# Binder design against a DUF4936 family protein from Burkholderiales

Target sequence: MKGAAPYGPVRLYVYFKLSLEQAQAWRERWRSAAQQAAATVPGVQLSLSERPEAHMTWMESYRAATPAQMADAEALMARSLMELGVERHREVFVETYRVG

Starting minibinder: HHLTLKLPPKFRLVELSLGIKRSPDLDVVAMVVNIEDENGKRTEFEYVALIDKTGGEPRAQIFLFADGLNPDEQRAKAVLTRFFERIVEIVAAQ

Here is the predicted structure of the unmutated complex.
Amino acid sequence: MKGAAPYGPVRLYVYFKLSLEQAQAWRERWRSAAQQAAATVPGVQLSLSERPEAHMTWMESYRAATPAQMADAEALMARSLMELGVERHREVFVETYRVG
Amino acid sequence: HHLTLKLPPKFRLVELSLGIKRSPDLDVVAMVVNIEDENGKRTEFEYVALIDKTGGEPRAQIFLFADGLNPDEQRAKAVLTRFFERIVEIVAAQ
Repeated sequence: MKGAAPYGPVRLYVYFKLSLEQAQAWRERWRSAAQQAAATVPGVQLSLSERPEAHMTWMESYRAATPAQMADAEALMARSLMELGVERHREVFVETYRVG
Repeated sequence: HHLTLKLPPKFRLVELSLGIKRSPDLDVVAMVVNIEDENGKRTEFEYVALIDKTGGEPRAQIFLFADGLNPDEQRAKAVLTRFFERIVEIVAAQ
């Protein structure tokens, strides 16, 4: 008999660098875009974490029931943030292990 | 190395999941923790670390996704953050 399934919910992290001024100018626009994406793609959860240093790094966290829903939500966000001109780095996690 | 997680007394651990994705230039570590207080309120903490390996010595950036925490949950956050930092150190050391 095989052990527990190695898969959990699909997760996507997208990170990019931007200036501190861009972060300040775009934070509310990010929130609005995320609300629209979550309303458009049922079951998607989006959140943002910021790490300010000499520049700002934003990390977006996506959760969805399916890869297709995740891709749709990320595409909406990428379009909404197109004018920001950042290079979006995508890291997909399809396996999650429990510890404890 | 030993990893020990001791939450403040009013919280219990509901779930802890950990994911590690290794690449030549970058490792990504993700941890999701759900805790429950004495009233049954659940709070989720999500951590992500980017471990950049291009500069000879690994350099980590840590991100936390949690908002609207009360003072007790802020204390739990401090414990969980140190726990995650230890995991990142282990991963960065190979």

All structures and binding effects described here are computed, not measured.

## 1. V32→R/L50→M

With V32→R/L50→M, the modelled interface holds about level. V32, on the binder's second strand, rests against target R11. Arginine there forms a salt bridge with target E95 but brings a positive charge close to target R11 and R63, so attraction and repulsion may offset each other. On the third strand, M50 keeps leucine's contacts with target Y15 and M59. The starting design remains the best design so far.

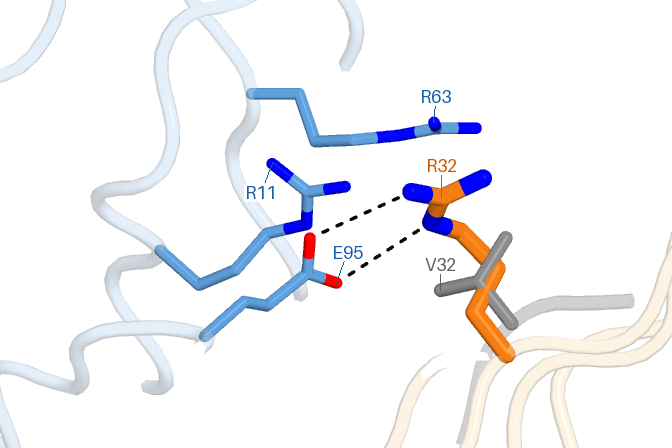
V32→R near target R11, R63 and E95, with the old side chain in gray, the new one in orange and target residues in blue. These views use one predicted model apiece and draw its polar contacts as dashes; some don't hold up in repeat predictions, and the text doesn't count them.

## 2. V48→A

V48→A leaves the modelled interface essentially unchanged. This third-strand valine touches target Y13 and M59, whereas alanine reaches only Y13. Binder F65 also comes into contact with that tyrosine, which may compensate for the smaller side chain. The change is not kept.

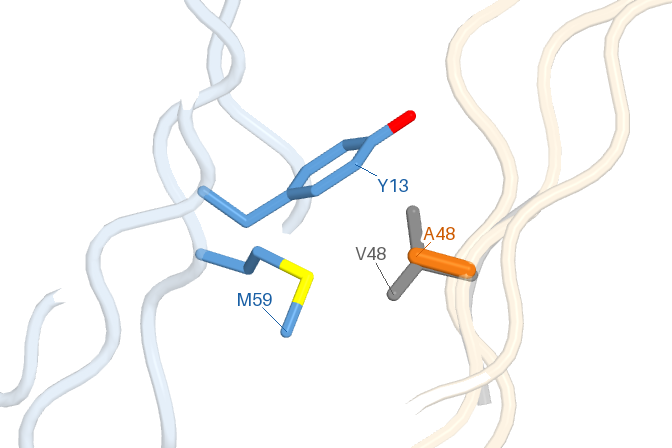
V48→A with target Y13 and M59.

## 3. L16→Y

The candidate carrying L16→Y has a modelled interface comparable to the start. Both residues hydrogen bond to target V99, backbone to backbone, and lie against its side chain. This first-strand position seems to contribute largely through its main chain, which the swap preserves. Leucine stays.

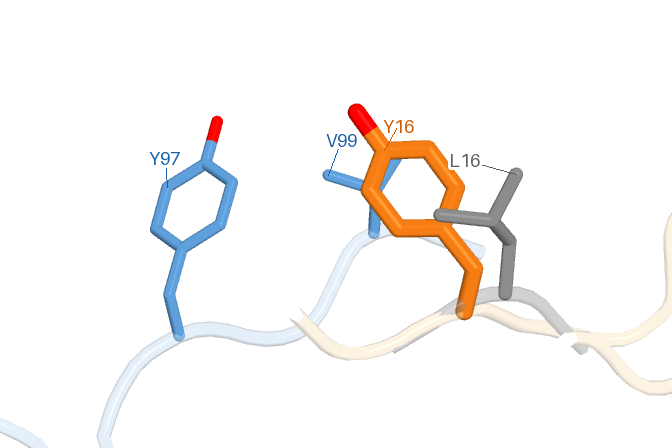
L16→Y beside target Y97 and V99.

## 4. E44→Q/E46→Y

Under E44→Q/E46→Y, the modelled interface deteriorates sharply, and the binder can no longer be placed with confidence. In the starting design, both third-strand glutamates form salt bridges with target R63, while E46 also pairs with target R11 and hydrogen bonds to target Y13 and S61. The new contacts cannot be read, but removing both negative charges opposite these arginines is a plausible cause. Neither change is kept.

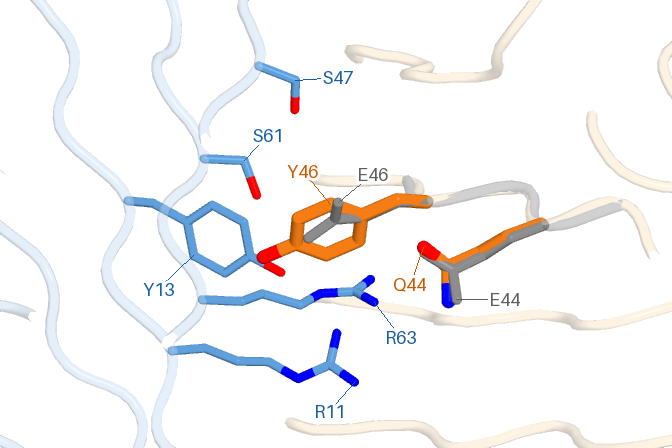
E44→Q/E46→Y laid onto the earlier design's pose, with target R11, Y13, S47, S61 and R63.

## 5. I62→N

I62→N makes no appreciable difference to the modelled interface. I62, on the fourth strand, hydrogen bonds through its backbone to target R51, which asparagine only grazes. The backbone bond from binder L18 to target Y97 and the salt bridge from binder E46 to target R63 also disappear. The contacts do not explain why these losses are tolerated. The starting design stands.

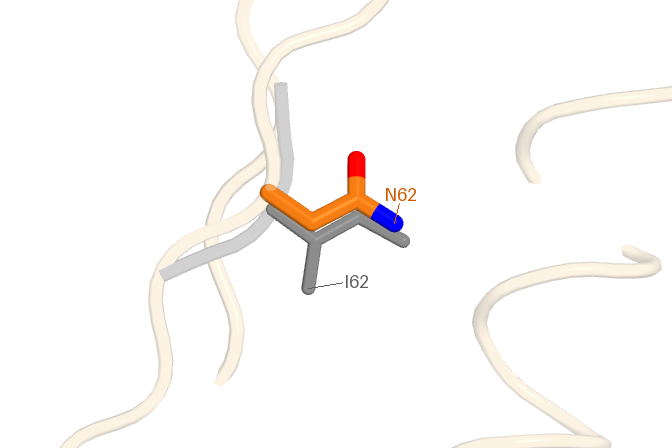
I62→N, with no target residue close enough to be drawn.

## 6. V28→F/K77→L

The modelled interface improves with V28→F/K77→L. On the second strand, V28 touches only target E91 and F93. Phenylalanine keeps those neighbors and extends to target Y13, Y15 and M59, a largely hydrophobic patch well suited to an aromatic ring. Elsewhere, binder Q61 gains a hydrogen bond to target E53, and binder K21 loses its salt bridge with target E91.

Position 77, in the binder's helix, has no consistent target contact as either lysine or leucine. The added packing at 28 is the likelier explanation, though this candidate cannot separate the two changes. Both are carried forward in the new best design so far.

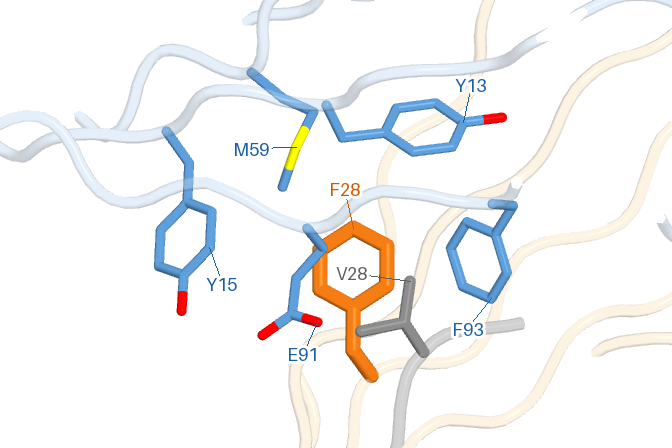
V28→F among target Y13, Y15, M59, E91 and F93.

## 7. E15→D

After E15→D, the modelled interface is on a par with the best design so far. E15, on the first strand, lies against target R98 and forms a salt bridge with it. The shorter aspartate only brushes target R98 and V99. Losing the bridge at no evident cost suggests that it contributes little overall. Aspartate is not adopted.

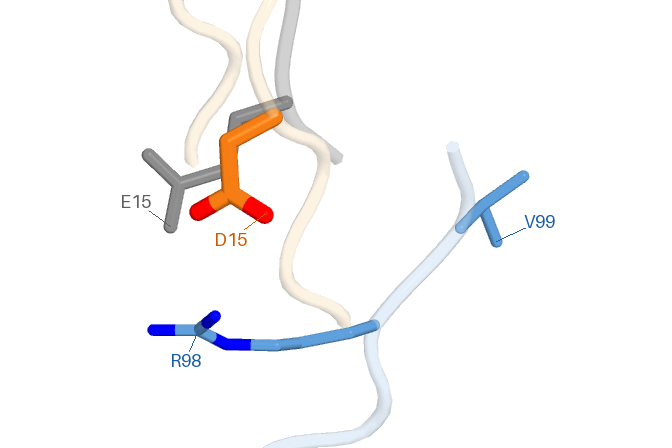
E15→D near target R98 and V99.

## 8. I20→L/F65→S

I20→L/F65→S causes the modelled interface to deteriorate greatly. First-strand position 20 has only marginal contact with target F93, before and after. On the fourth strand, however, F65 covers target S47, L48, S49, M59 and S61, and serine retains just a glancing contact with S47. The adjacent backbone bond from binder L64 to target S49 goes too. Losing the ring probably uncovers this surface and loosens the strand, although the change is not tested alone. The candidate is dropped.

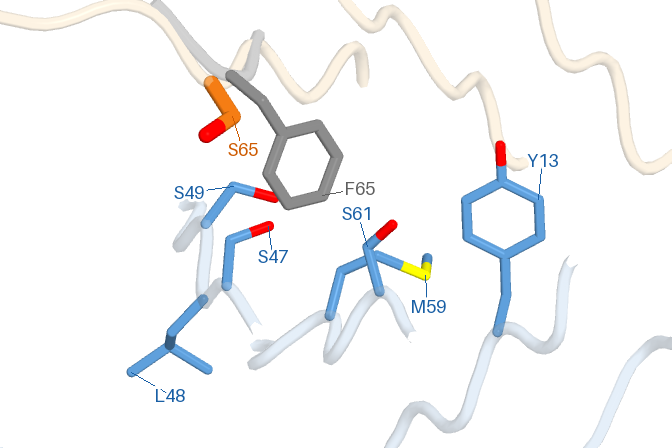
F65→S with target Y13, S47, L48, S49, M59 and S61.

## 9. E44→W/V48→L

When E44→W/V48→L is applied, the modelled interface deteriorates severely. Tryptophan gives up the glutamate's salt bridge with target R63 and instead meets target P6 and Y7. L48 keeps valine's contacts with target Y13 and M59 and adds F93, while binder F28 loses touch with target Y13 and M59. The larger residue at 48 may crowd the neighboring ring, and the lost charge at 44 may also matter. Both changes are discarded.

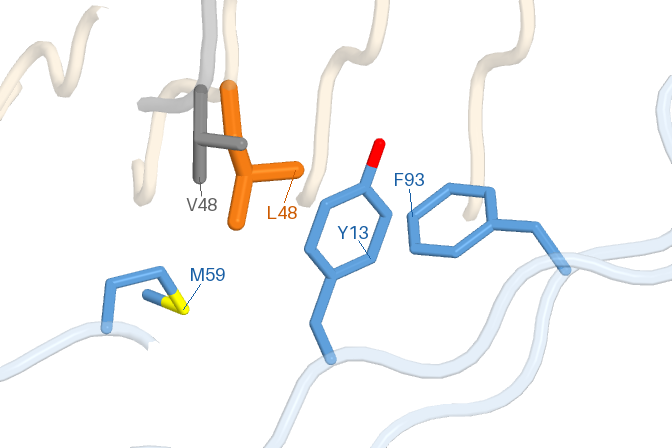
V48→L with target Y13, M59 and F93.

## 10. E46→S/F63→Y

For E46→S/F63→Y, the modelled interface deteriorates. Serine makes only faint contact with target R11 and Y13, giving up the glutamate's salt bridge to R11 and its hydrogen bonds to target Y13 and S61. On the fourth strand, Y63 keeps phenylalanine's contacts with target S49, R51, T57 and M59 but loses E50. The dismantled polar network at 46 looks like the larger cost, though the added hydroxyl at 63 may share responsibility. Neither change is retained.

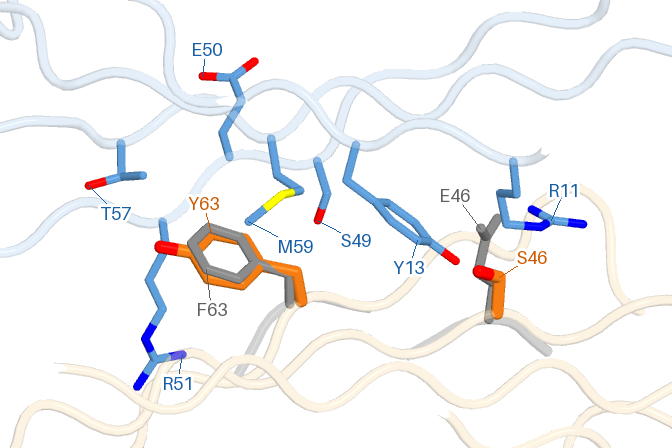
E46→S/F63→Y with target R11, Y13, S49, E50, R51, T57 and M59.

## 11. P9→D

The modelled interface stays much the same with P9→D. Position 9 lies in a binder loop, and neither residue makes a lasting contact with the target. Farther away, binder L26 picks up target Y15, while binder Q61 and I62 lose hydrogen bonds to target E53 and R51, respectively, with no clear net effect. Proline remains.

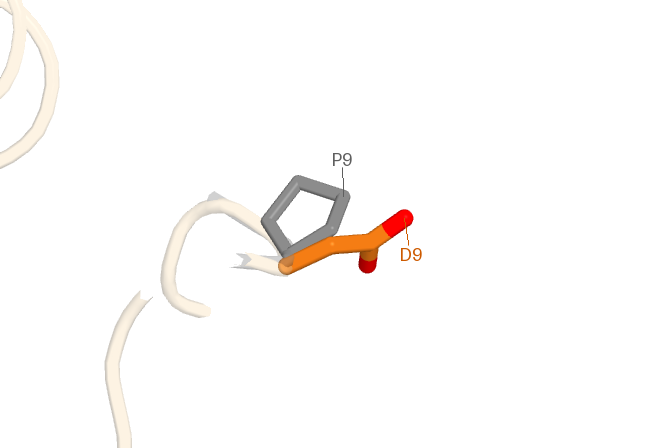
P9→D, with no target residue near enough to be shown.

## 12. E15→S

With E15→S, the modelled interface improves. Serine gives up the salt bridge with target R98 and sits against G100, the last residue of the target chain. New hydrogen bonds appear along the binder's first strand: S17 to target E95, and the backbones of L18 and I20 to target T96. Meanwhile, binder K21 loses contact with target V92 and F93, and binder F28 with target Y15.

A small, neutral residue may let this strand settle more closely along the target's final strand. Aspartate also lost the salt bridge but brought no gain, so shedding the negative charge could matter as well as shortening the side chain. S15 joins F28 and L77 in the best design so far.

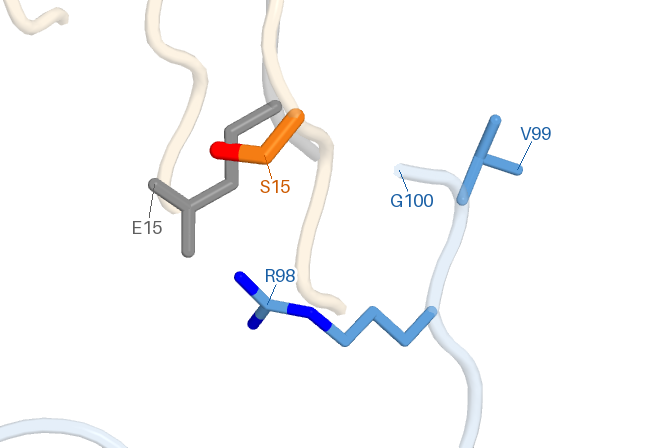
E15→S beside target R98, V99 and G100.

## 13. E46→K/L50→M

A steep deterioration of the modelled interface follows E46→K/L50→M. Lysine hydrogen bonds to target S47 and S61, but the glutamate's salt bridge with target R11 and its contacts with target Y13 are gone. M50 again preserves the contacts with target Y15 and M59. Since that methionine was tolerated in the first candidate, placing a positive charge opposite an arginine is the more probable cause. The candidate is set aside.

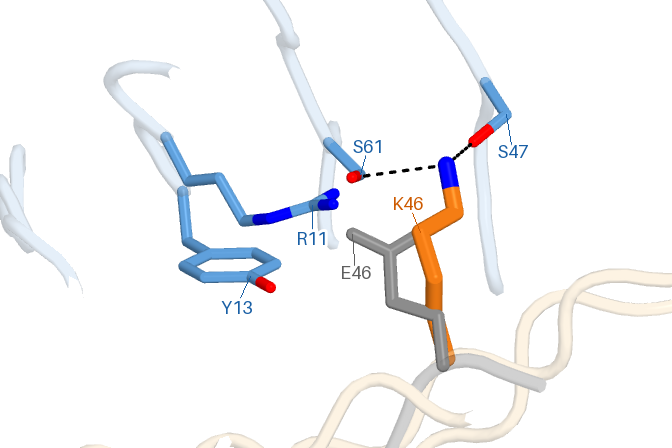
E46→K with target R11, Y13, S47 and S61.

## 14. L18→F/F63→H

L18→F/F63→H makes the modelled interface deteriorate substantially. F18 keeps the first strand's backbone bonds to target T96 and Y97 and adds packing against Y97. H63 hydrogen bonds to target S49 and still touches target R51, T57 and M59, but loses E50. So much is preserved that the contacts do not account for the size of the decline. The smaller, more polar histidine may cover this surface less well, or F18 may fit poorly. Neither is kept.

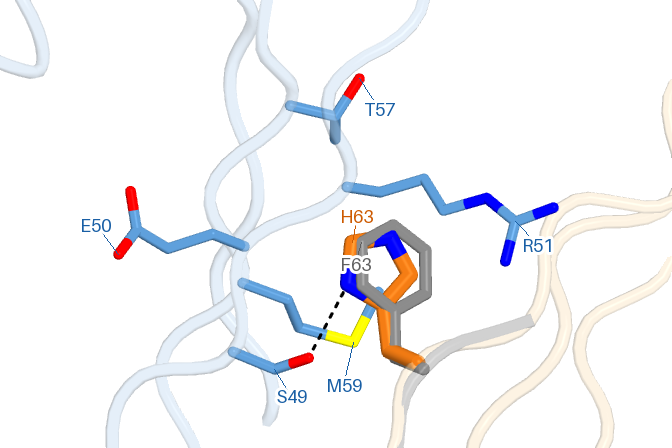
F63→H with target S49, E50, R51, T57 and M59.

## 15. Q61→E/F65→M

The modelled interface deteriorates under Q61→E/F65→M, both on the fourth strand. E61 retains glutamine's contacts with target R51 and T57 and adds a salt bridge to target K17, but no longer touches target E53. M65 still meets target S49, M59 and S61 while leaving S47 and L48. Binder I62 also loses its backbone bond to target R51. A flexible methionine may be an incomplete substitute for the broad ring, though the new charge at 61 could contribute. The best design so far is unchanged.

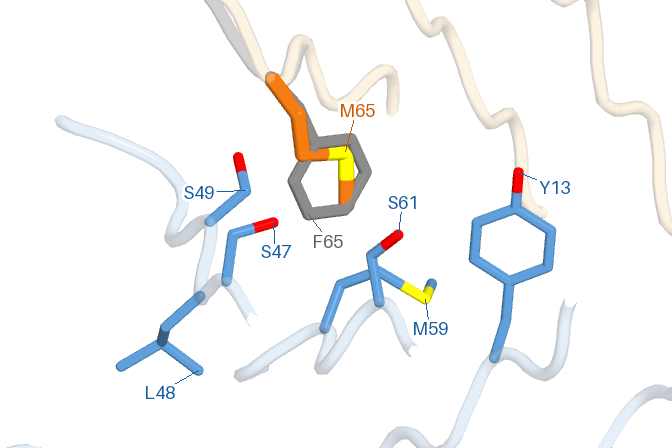
F65→M with target Y13, S47, L48, S49, M59 and S61.

## 16. I20→T/V48→M

The candidate with I20→T/V48→M shows a deterioration of the modelled interface. T20 loses isoleucine's backbone bond to target T96 and only skims target F93 and T96. M48, like leucine before it, reaches target F93 in addition to Y13 and M59, and binder Q61 loses its hydrogen bond to target T57. Alanine's tolerance at 48 hints that extra bulk is the difficulty there, but the loosened first strand is also a possible cause. Both changes are left behind.

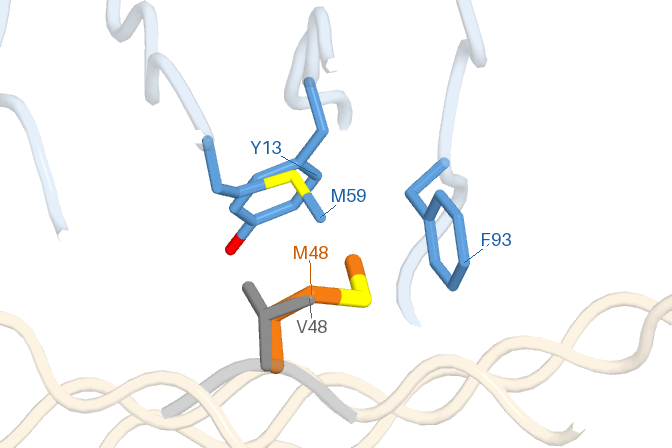
V48→M with target Y13, M59 and F93.

## 17. L16→M

L16→M leaves the modelled interface about where it was. Methionine keeps the backbone bond to target V99 and adds side-chain contact with it, which leucine lacks in this design. As with tyrosine, the side chain seems to matter little while the main chains stay paired. Leucine is retained.

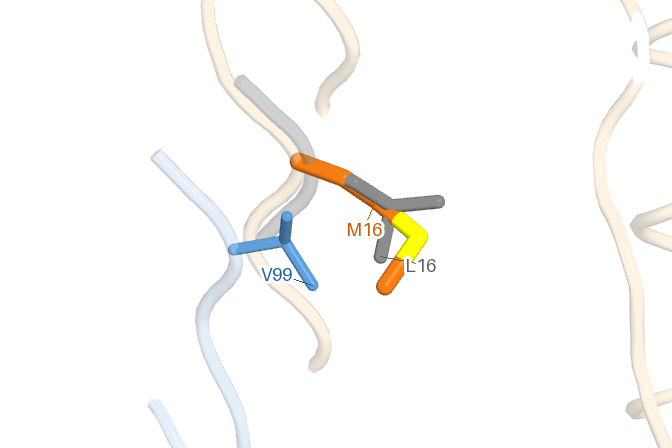
L16→M beside target V99.

## 18. G19→F/F65→Y

With G19→F/F65→Y, the modelled interface deteriorates heavily. G19 lies lightly along target F93 through T96. Phenylalanine there presses against F93, and the first strand loses hydrogen bonds from L16, S17 and L18 to target V99, E95 and T96, respectively. Y65 keeps the ring's packing against target S47, L48, S49 and S61, while its contact with target M59 becomes a hydrogen bond to that residue's backbone. Bulk at 19 may pry the paired strands apart, although a cost from the hydroxyl at 65 cannot be excluded. The candidate is not kept.

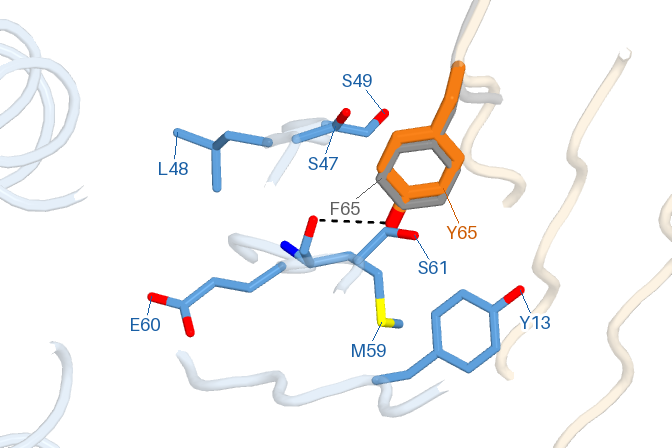
F65→Y with target Y13, S47, L48, S49, M59, E60 and S61.

## 19. F28→M

On its own, F28→M makes the modelled interface deteriorate. In the best design so far, F28 lies against target Y13 and E91. Methionine keeps both and adds target F93, so lost contacts do not explain the result. A flat, rigid ring may suit these aromatic surroundings better than a flexible chain, which is consistent with the earlier gain when it replaced valine. Phenylalanine stays.

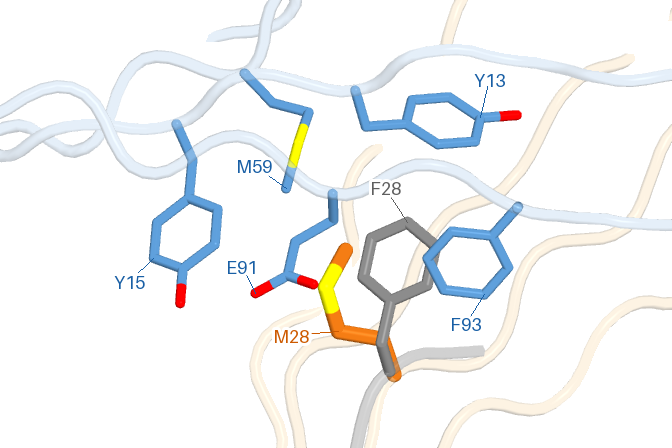
F28→M among target Y13, Y15, M59, E91 and F93.

## The best design and what the target wants

The best design overall is candidate 12, carrying E15→S/V28→F/K77→L. Its modelled interface is much improved over the start and is predicted with confidence.

Final sequence: HHLTLKLPPKFRLVSLSLGIKRSPDLDFVAMVVNIEDENGKRTEFEYVALIDKTGGEPRAQIFLFADGLNPDEQRALAVLTRFFERIVEIVAAQ

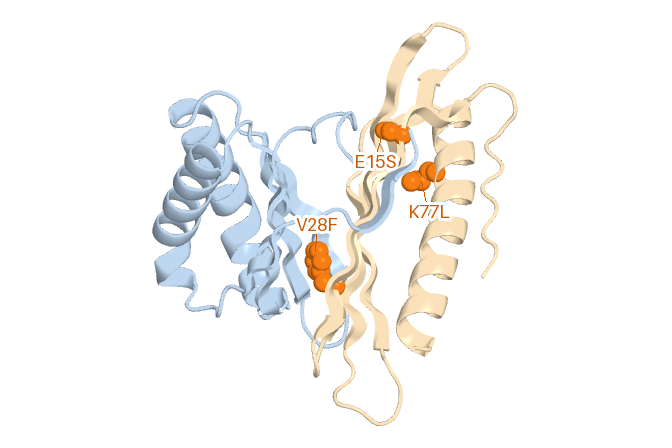
The final complex, with the target in pale blue, the binder in pale orange and side chains that differ from the start as orange spheres.

The predictions favor a binder whose first strand pairs closely with the target's last, through backbone bonds from binder 16, 18 and 20 to target T96, Y97 and V99. Small, neutral serine is preferred at 15 over either acid, despite the nearby target R98. Position 16 accepts leucine, methionine or tyrosine, while glycine is the safer choice at 19.

Across the target's hydrophobic patch of Y13, Y15, M59 and F93, the predictions favor phenylalanine at binder 28, flanked by A30, a compact residue at 48, and leucine or methionine at 50. On the fourth strand, they favor keeping phenylalanine at 63 and 65 over target S47 to R51, T57, M59 and S61. They also favor glutamate at binder 44 and 46, facing target R11 and R63, with E46 hydrogen bonded to target Y13 and S61.

The modelled results argue against methionine at 28, removing or reversing the charge at 44 or 46, enlarging 19 or 48, and replacing F63 or F65. Apart from the one at 28, these warnings come from paired changes, so they mark positions to treat cautiously without establishing the cost of any single substitution.